Editing a minibinder against Immunity protein 50

The binder covers a stretch of Immunity protein 50, from Paenibacillaceae, that runs from a short helix through a loop and along a strand with an accessible backbone edge. Leucines and a tyrosine give this surface hydrophobic footholds among its polar and charged side chains. All structures and binding outcomes here are computational predictions, and none is measured.

The target sequence is: MCEMNPYLYGEIIPSTSIGEYRLGIKLNELLNGIDVEYTLKKSRSNTFTHVVDIEGMSFFFDFSTELLIQITVSSGYKGKYKGLIGIGSILIEYKDQISYQLDKEDNDCGLFLPNAPGMWIQTAKWGDDNAPIELISVNKIHKNW

The starting binder, 63 residues long, is: PSSELYEVEAEYVDENGNLVTVVAVADKSEEDIRVILPEGVITLNDFISDLPGEWTMTMRKLN

The two are predicted to dock like this:
């Protein structure tokens, strides 16, 4: 457990936020709140105008609204959804507490969480609830701010 | 209000195909981030607006 980086411990809240970082903020609002090393990238994508990366977290800004529309956490992140699952969790161990369905024909992740709209989980093995979670994303579903 | 200093390193390819690296210091306050260049001080937004095409910028806290 790393005690040096408190931003890694924030709660994952679908469609809304991860830790103190709230969907719908502007780029300068995000950058003013980051106090660790980060990388900011701009591409000619028609999906995202900017991406900000810090250790364990990535922030994606919508091309059309220029607001934060997706936050993804990855290796090193310690915070959890409902205090139960996070990076490294084995989803099948929580089957009585977290509703999910396997869908290997889903091109995004092979998993579907019907009670967590605006949250997206990818495990180490496509569509496998017995593989550790590698990515968790929260995103705006309808761009309603 | 307190401020914090950062090293800014930006990288892009210019109109002639040359890889360009810009290194500067930035001063982050509660209100904005300002990049300190030899020719003057500008906001971070103006700094990144002047970068051509696709680019990558790294901000590393100094203090």
């Amino acid at each position: 457990m790393c005690e040096m980086n408190p931003y890694l411990y924030g709660e994952i809240i679908p469609s809304t936020s991860i830790g103190e970082y709230r969907l719908g903020i502007k780029l300068n609002e995000l950058l003013n709140g980051i106090d660790v090393e980060y990388t900011l990238k701009k591409s000619r994508s028609n999906t995202f105008t900017h991406v900000v990366d810090i250790e364990g977290m990535s922030f994606f800004f919508d091309f059309s609204t220029e607001l934060l529309i997706q936050i993804t956490v990855s290796s090193g992140y310690k915070g959890k959804y409902k205090g139960l699952i996070g990076i490294g969790s084995i989803l099948i161990e929580y089957k009585d507490q977290i509703s999910y369905q396997l869908d290997k024909e889903d091109n995004d992740c092979g998993l579907f969480l019907p009670n967590a709209p605006g949250m997206w989980i990818q495990t180490a093995k496509w569509g496998d609830d017995n593989a550790p979670i590698e990515l968790i994303s929260v995103n705006k579903i309808h761009k309603n701010w | 209000p307190s401020s914090e200093l950062y090293e800014v390193e930006a990288e892009y390819v210019d109109e002639n195909g040359n890889l360009v690296t810009v290194v500067a210091v930035a001063d982050k306050s509660e209100e904005d981030i300002r990049v300190i260049l030899p020719e003057g001080v500008i906001t971070l937004n103006d700094f990144i607006s002047d970068l051509p095409g696709e680019w990558t910028m790294t901000m590393r806290k100094l203090n």

The binder's fifth strand pairs with the target strand, with backbone hydrogen bonds from binder Trp55, Met57 and Met59 to target Lys42, Leu40 and Tyr38, respectively. Binder Glu54 meets target Ser43 and Arg44 at one end, while binder Lys28 and Ile33 reach the helix region at the other. Each step edits the baseline, meaning the best design so far, and is compared with it. Edits always refer to the binder.

Step 1. With E31R and L44V, the design ranks worse and is set aside. Binder Glu31, in a loop, only grazes target Asn32, and binder Leu44, in the first helix, grazes target Leu31 and Tyr38. After the charge reversal and the shortened side chain, the binder cannot be placed reliably. Such marginal contacts do not explain the result.

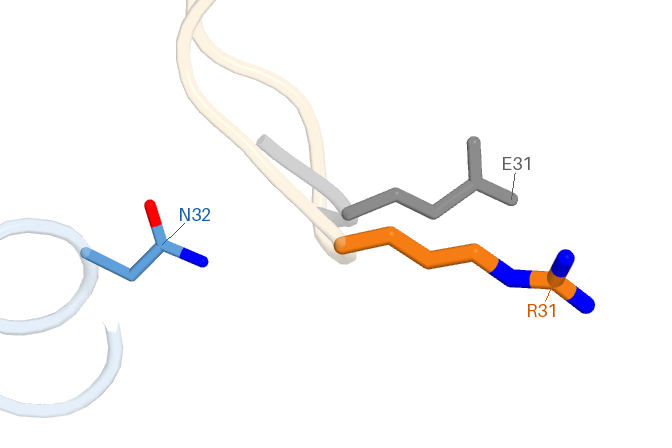
E31R near target Asn32, with the old side chain in gray, the new one in orange and target residues in blue. The close-ups each come from a single predicted structure, whose polar contacts are dashed; some don't hold up in repeat predictions, and the text doesn't count them.

Step 2. W55E with R60Q is inferior by the score, and the baseline stays. Binder Trp55 lies against target Leu40, Lys42 and His50, and binder Arg60 against target Glu37. The edited complex has no dependable geometry. Trading a broad aromatic ring for a carboxylate plausibly costs the most, but a positive charge beside an acid disappears at the same time.

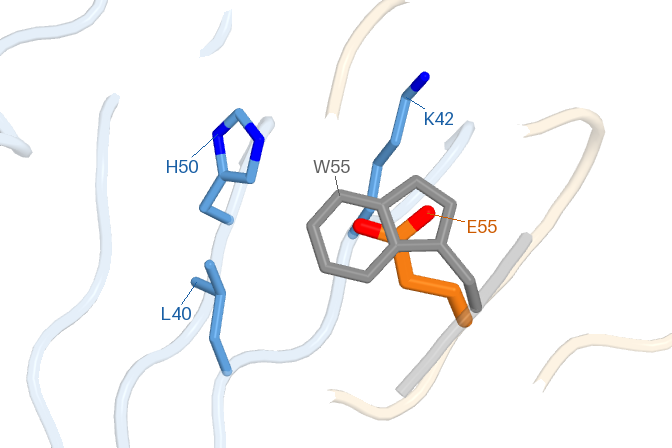
W55E with target Leu40, Lys42 and His50.

Step 3. I48T and E54D leave predicted affinity about level, so neither is kept. On the binder helix, Thr48 gives up the faint contact that Ile48 makes with target Leu27 and Leu40. In the binder loop, the shorter Asp54 still touches target Ser43 and hydrogen-bonds to the Arg44 backbone, though it no longer rests against Arg44. The lost contacts seem dispensable.

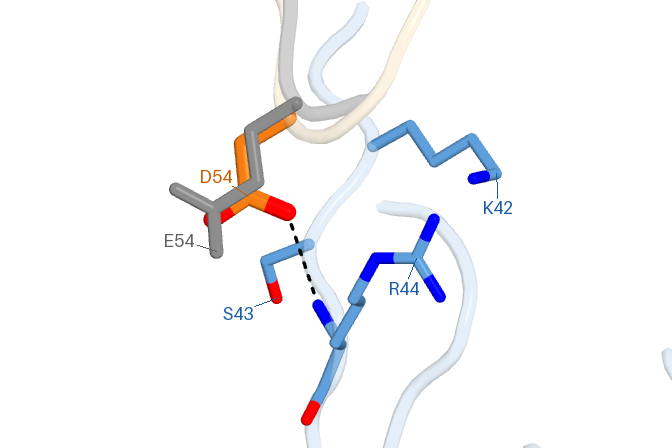
E54D beside target Lys42, Ser43 and Arg44.

Step 4. The pair M57I and M59V ranks about the same as the baseline, which stands. Both β-branched residues suit a strand and preserve the backbone pairing. Binder Val59 still contacts target Tyr38, whereas Ile57 loses its packing with target Leu40. New contacts from binder Trp55 to target Lys41 and binder Thr58 to target Thr39 may compensate.

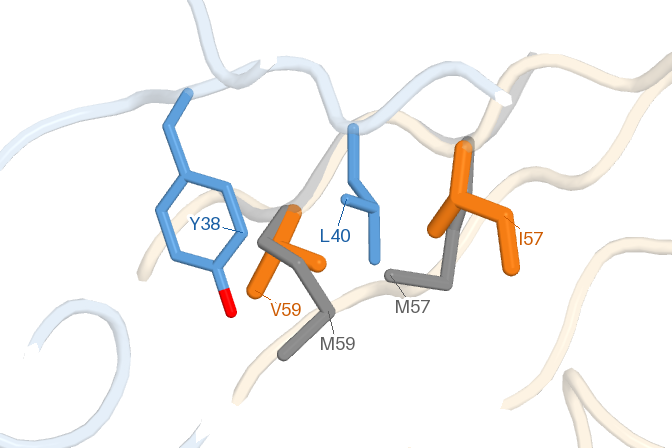
M59V and M57I opposite target Tyr38 and Leu40.

Step 5. On making M57S alone, predicted affinity decreases, and the edit is dropped. Binder Met57 both pairs with and leans on target Leu40, but with serine the model finds no convincing arrangement. Since isoleucine is tolerated in step 4 without that packing, I infer that the position needs hydrophobic bulk, perhaps partly to support the binder's own strand.

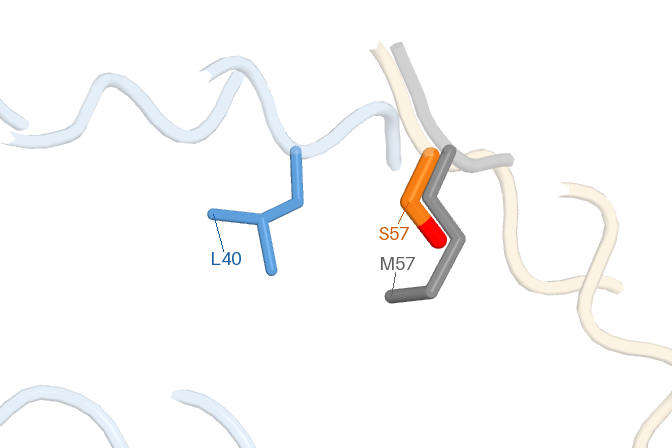
M57S facing target Leu40.

Step 6. K28R together with D32E makes no appreciable difference to the ranking and is not retained. On the binder's second strand, Arg28 keeps the lysine's hydrogen bonds to the backbone of target Asn32 and Ile34, but not its packing with Asn32. Binder Glu32 loses a glancing contact with Asn32, and binder Ile33 leaves target Leu31. Possibly in exchange, binder Glu31 gains a backbone hydrogen bond to Asn32, Glu54 a salt bridge to target Arg44, and Met57 a contact with target Tyr38.

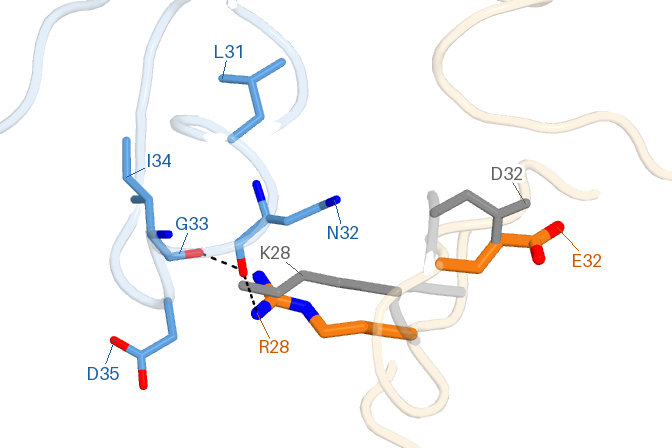
K28R and D32E alongside target residues Leu31 through Asp35.

Step 7. Combining T56A and M59L gives a design that ranks worse, and both are discarded. Binder Thr56 ordinarily rests against target Lys41, and Met59 against target Tyr38; now the binder's position is uncertain. Alanine removes surface and favors a strand less than threonine, while leucine changes the shape presented to the tyrosine. Either could be responsible.

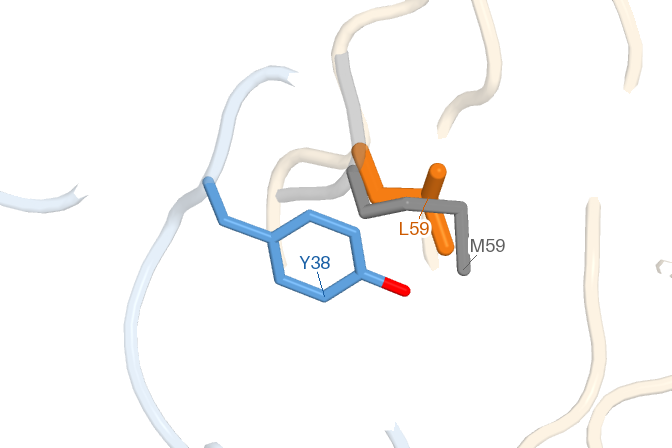
M59L next to target Tyr38.

Step 8. E54D by itself is level with the baseline by the score and is not adopted. Binder Asp54 keeps the contact with target Ser43 and the hydrogen bond to the Arg44 backbone, and trades packing against that arginine for a salt bridge. An exposed ion pair competes with water, which may be why it brings no net gain.

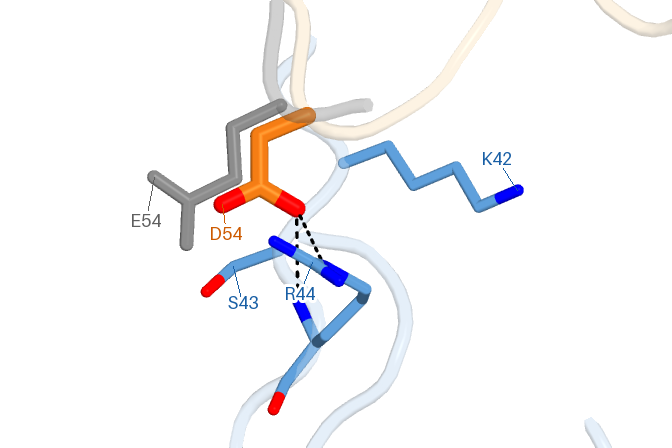
E54D with target Lys42, Ser43 and Arg44.

Step 9. For K28F plus T58M, predicted affinity decreases, leaving the baseline unchanged. Phenylalanine cannot replace the amine with which binder Lys28 hydrogen-bonds to the backbone of target Asn32 and Ile34. Methionine, meanwhile, displaces the strand-favoring binder Thr58 beside target Glu37. No trustworthy complex emerges, and the two effects cannot be separated.

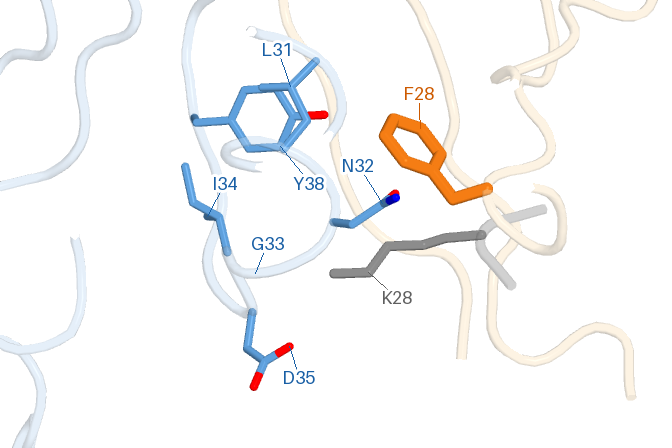
K28F amid target Leu31 through Asp35 and Tyr38.

Step 10. With E4Y, the design ranks far better and becomes the baseline. Binder Glu4, on the first strand, only brushes target Asp35, whereas Tyr4 settles against it. Replacing a like charge with a neutral ring probably removes repulsion while adding surface. Binder Tyr6 now contacts target Tyr38 and binder Lys61 hydrogen-bonds to the Asp35 backbone, although binder Thr58 parts from target Glu37. This single edit appears to seat that whole end of the interface.

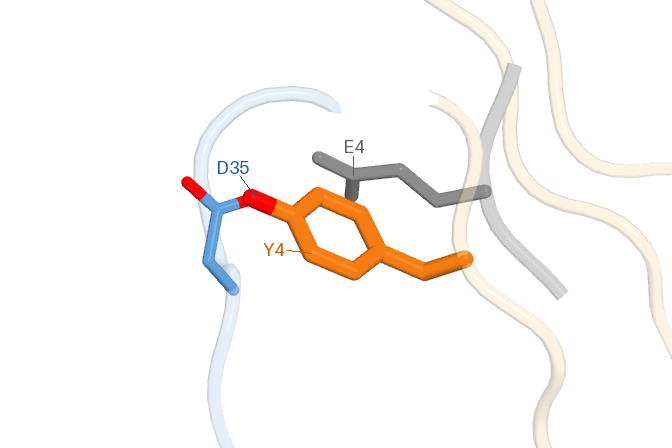
E4Y beside target Asp35.

Step 11. Y4D with I33V is far inferior by the score and is rejected. Binder Asp4 loses the contact with target Asp35, and the smaller Val33, on the third strand, no longer reaches target Leu31. Binder Tyr6 loses its contact with target Tyr38 and a hydrogen bond to the Ile34 backbone, and Lys61 loses its bond to Asp35, while the Thr58 contact with target Glu37 returns. This largely undoes step 10, implicating the acid, though valine may contribute.

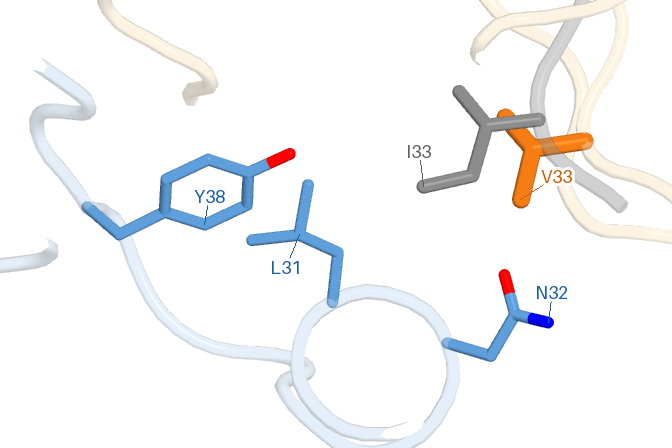
I33V near target Leu31, Asn32 and Tyr38.

Step 12. When E54D is paired with M59I, predicted affinity decreases sharply, and the baseline holds. The contacts of binder Glu54 with target Ser43 and Arg44, and of binder Met59 with target Tyr38, give way to an unresolved complex. Aspartate is harmless earlier, so suspicion falls on isoleucine. Branching alone is a poor explanation, because valine is accepted here in step 4, albeit on an earlier baseline.

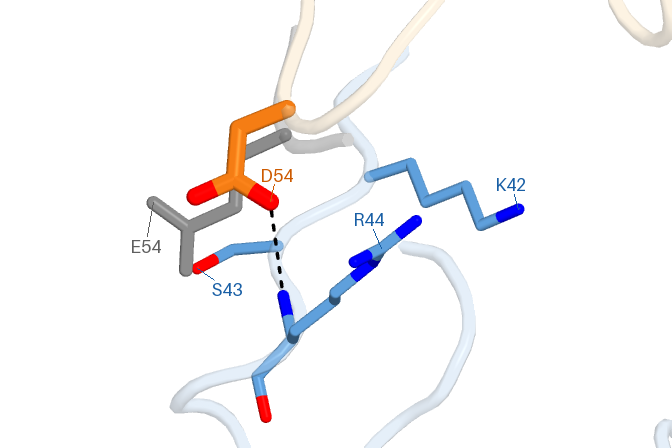
E54D close to target Lys42, Ser43 and Arg44.

Step 13. E54D alone, now in the Tyr4 background, ranks about even with the baseline and is not carried forward. Binder Asp54 again holds target Ser43 and the Arg44 backbone and forms the salt bridge. That points to M59I, alone or in combination with aspartate, as the trouble in step 12.

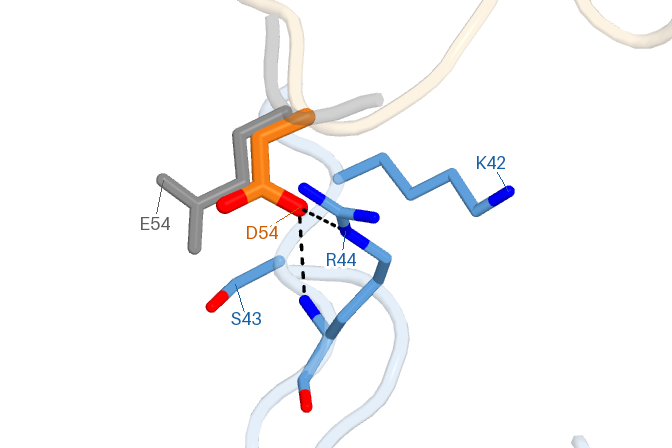
E54D adjoining target Lys42, Ser43 and Arg44.

Step 14. Y4E and K28R produce a design that ranks far worse, so neither survives. Binder Glu4 makes no lasting contact with target Asp35. Binder Lys28 has a salt bridge to Asp35 in this baseline; Arg28 lacks it and only hydrogen-bonds to the backbone of target Asn32 and Ile34. Binder Tyr6 also releases target Ile34 and Tyr38, and binder Ile33 releases Leu31. With arginine tolerated in step 6, reversing E4Y is the likelier cause.

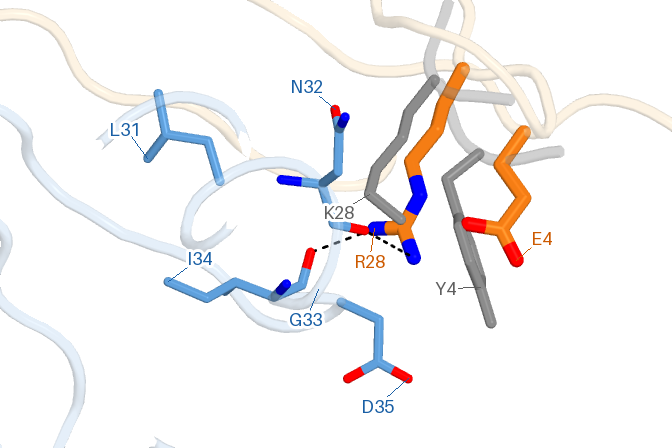
K28R and Y4E around target Leu31 through Asp35.

Step 15. Under Y4L and K28M, predicted affinity decreases steeply, and the pair is abandoned. Target Asp35 loses both the ring of binder Tyr4 and the charge of binder Lys28, and methionine cannot supply the lysine's hydrogen bond to target Asn32. The docking becomes ambiguous. Plain aliphatic side chains seem a poor match for this polar patch, though leucine is not tested alone.

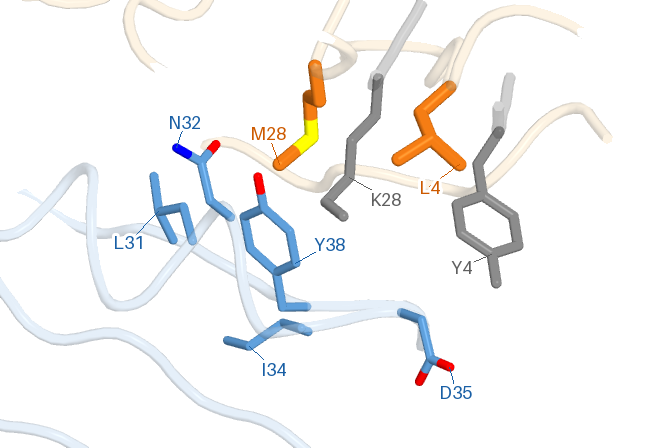
Y4L and K28M with target Leu31, Asn32, Ile34, Asp35 and Tyr38.

Step 16. E31F with M57L is superior by the score, and both enter the baseline. Where binder Glu31 only skims target Asn32, Phe31 makes a backbone hydrogen bond to it. The ring has no evident packing partner, so it may act through the loop's conformation. Binder Leu57 keeps methionine's pairing and packing with target Leu40, consistent with a need for hydrophobic bulk. Neither edit can be credited separately.

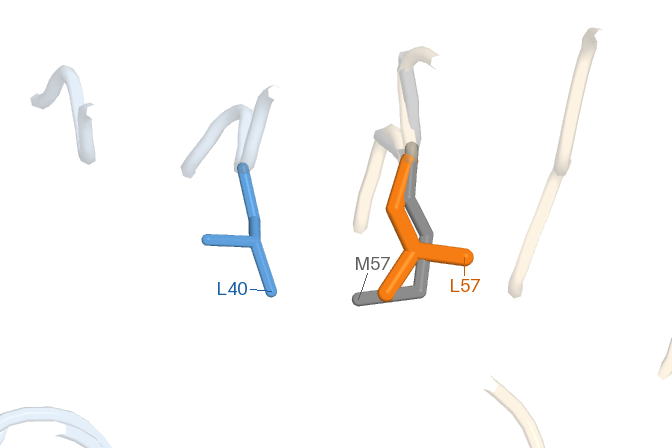
M57L against target Leu40.

Step 17. With N45M and K61T, predicted affinity increases, and this design takes over as the baseline. Asn45, on the binder helix, has no persistent partner, but the longer, nonpolar Met45 reaches target Leu27 and Asn28. On the fifth strand, binder Lys61 by now only grazes target Asp35, Val36 and Glu37, whereas the compact Thr61 sits against Val36. Both add packing, and either or both may account for the gain.

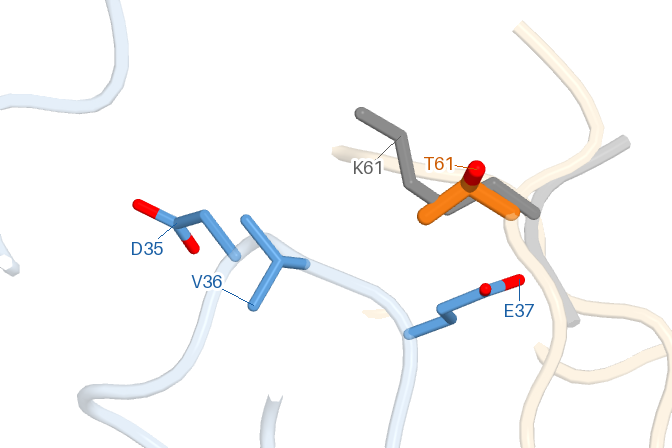
K61T beside target Asp35, Val36 and Glu37.

Step 18. The combination of K28G and E54Q ranks far worse and is not kept. Binder Gly28 forfeits the lysine's packing and hydrogen bond with target Asn32 and its salt bridge with Asp35. Binder Gln54 still lies against target Ser43 and Arg44 but loses the hydrogen bond to the Arg44 backbone, and binder Tyr6 loses one to the backbone of target Val36. Both ends of the interface shed polar contacts, so the blame may be shared.

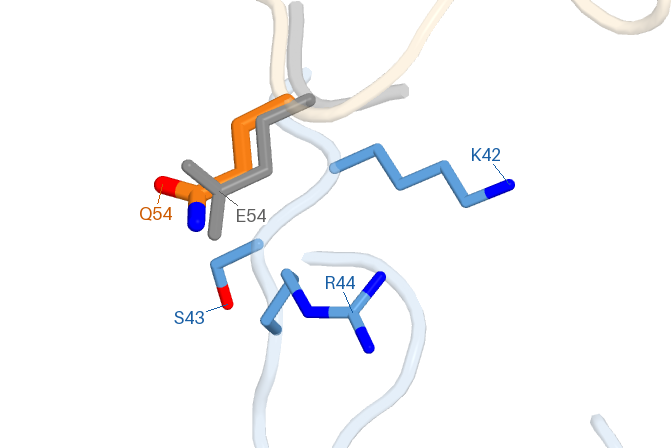
E54Q next to target Lys42, Ser43 and Arg44.

The best design overall comes from step 17 and carries E4Y, E31F, N45M, M57L and K61T. It ranks far better than the start, and its interface is predicted with confidence.

Its sequence is: PSSYLYEVEAEYVDENGNLVTVVAVADKSEFDIRVILPEGVITLMDFISDLPGEWTLTMRTLN

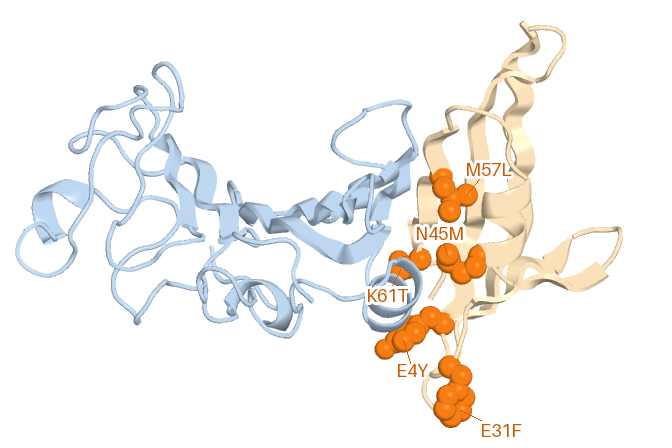
The final complex, with the target in pale blue, the binder in pale orange and the side chains that differ from the start as orange spheres.

The predictions favor a binder that pairs a strand with target Tyr38, Leu40 and Lys42 and covers that pairing with hydrophobic side chains. The best design uses tryptophan at binder position 55, threonine at 56, leucine at 57 and methionine at 59. Methionine or isoleucine also serves at 57, but serine is disfavored. Position 59 looks particular about shape: valine is tolerated, while designs with leucine or isoleucine fare worse, always alongside another edit. At 54, either acid holds the target's Arg44 backbone.

Around target Asp35, the clearest predicted gain comes from tyrosine at binder position 4, supported by Tyr6 against target Tyr38 and a basic residue at 28, preferably the existing lysine. Toward the target's helix and loop, the models favor keeping binder Ile33 against Leu31, along with Met45 against Leu27 and Asn28, Thr61 against Val36, and Phe31 beside Asn32, although the last three are only tested in paired edits. They argue against an acid at binder position 4 and, less conclusively, against removing the positive charge at 28 or the aromatic ring at 55.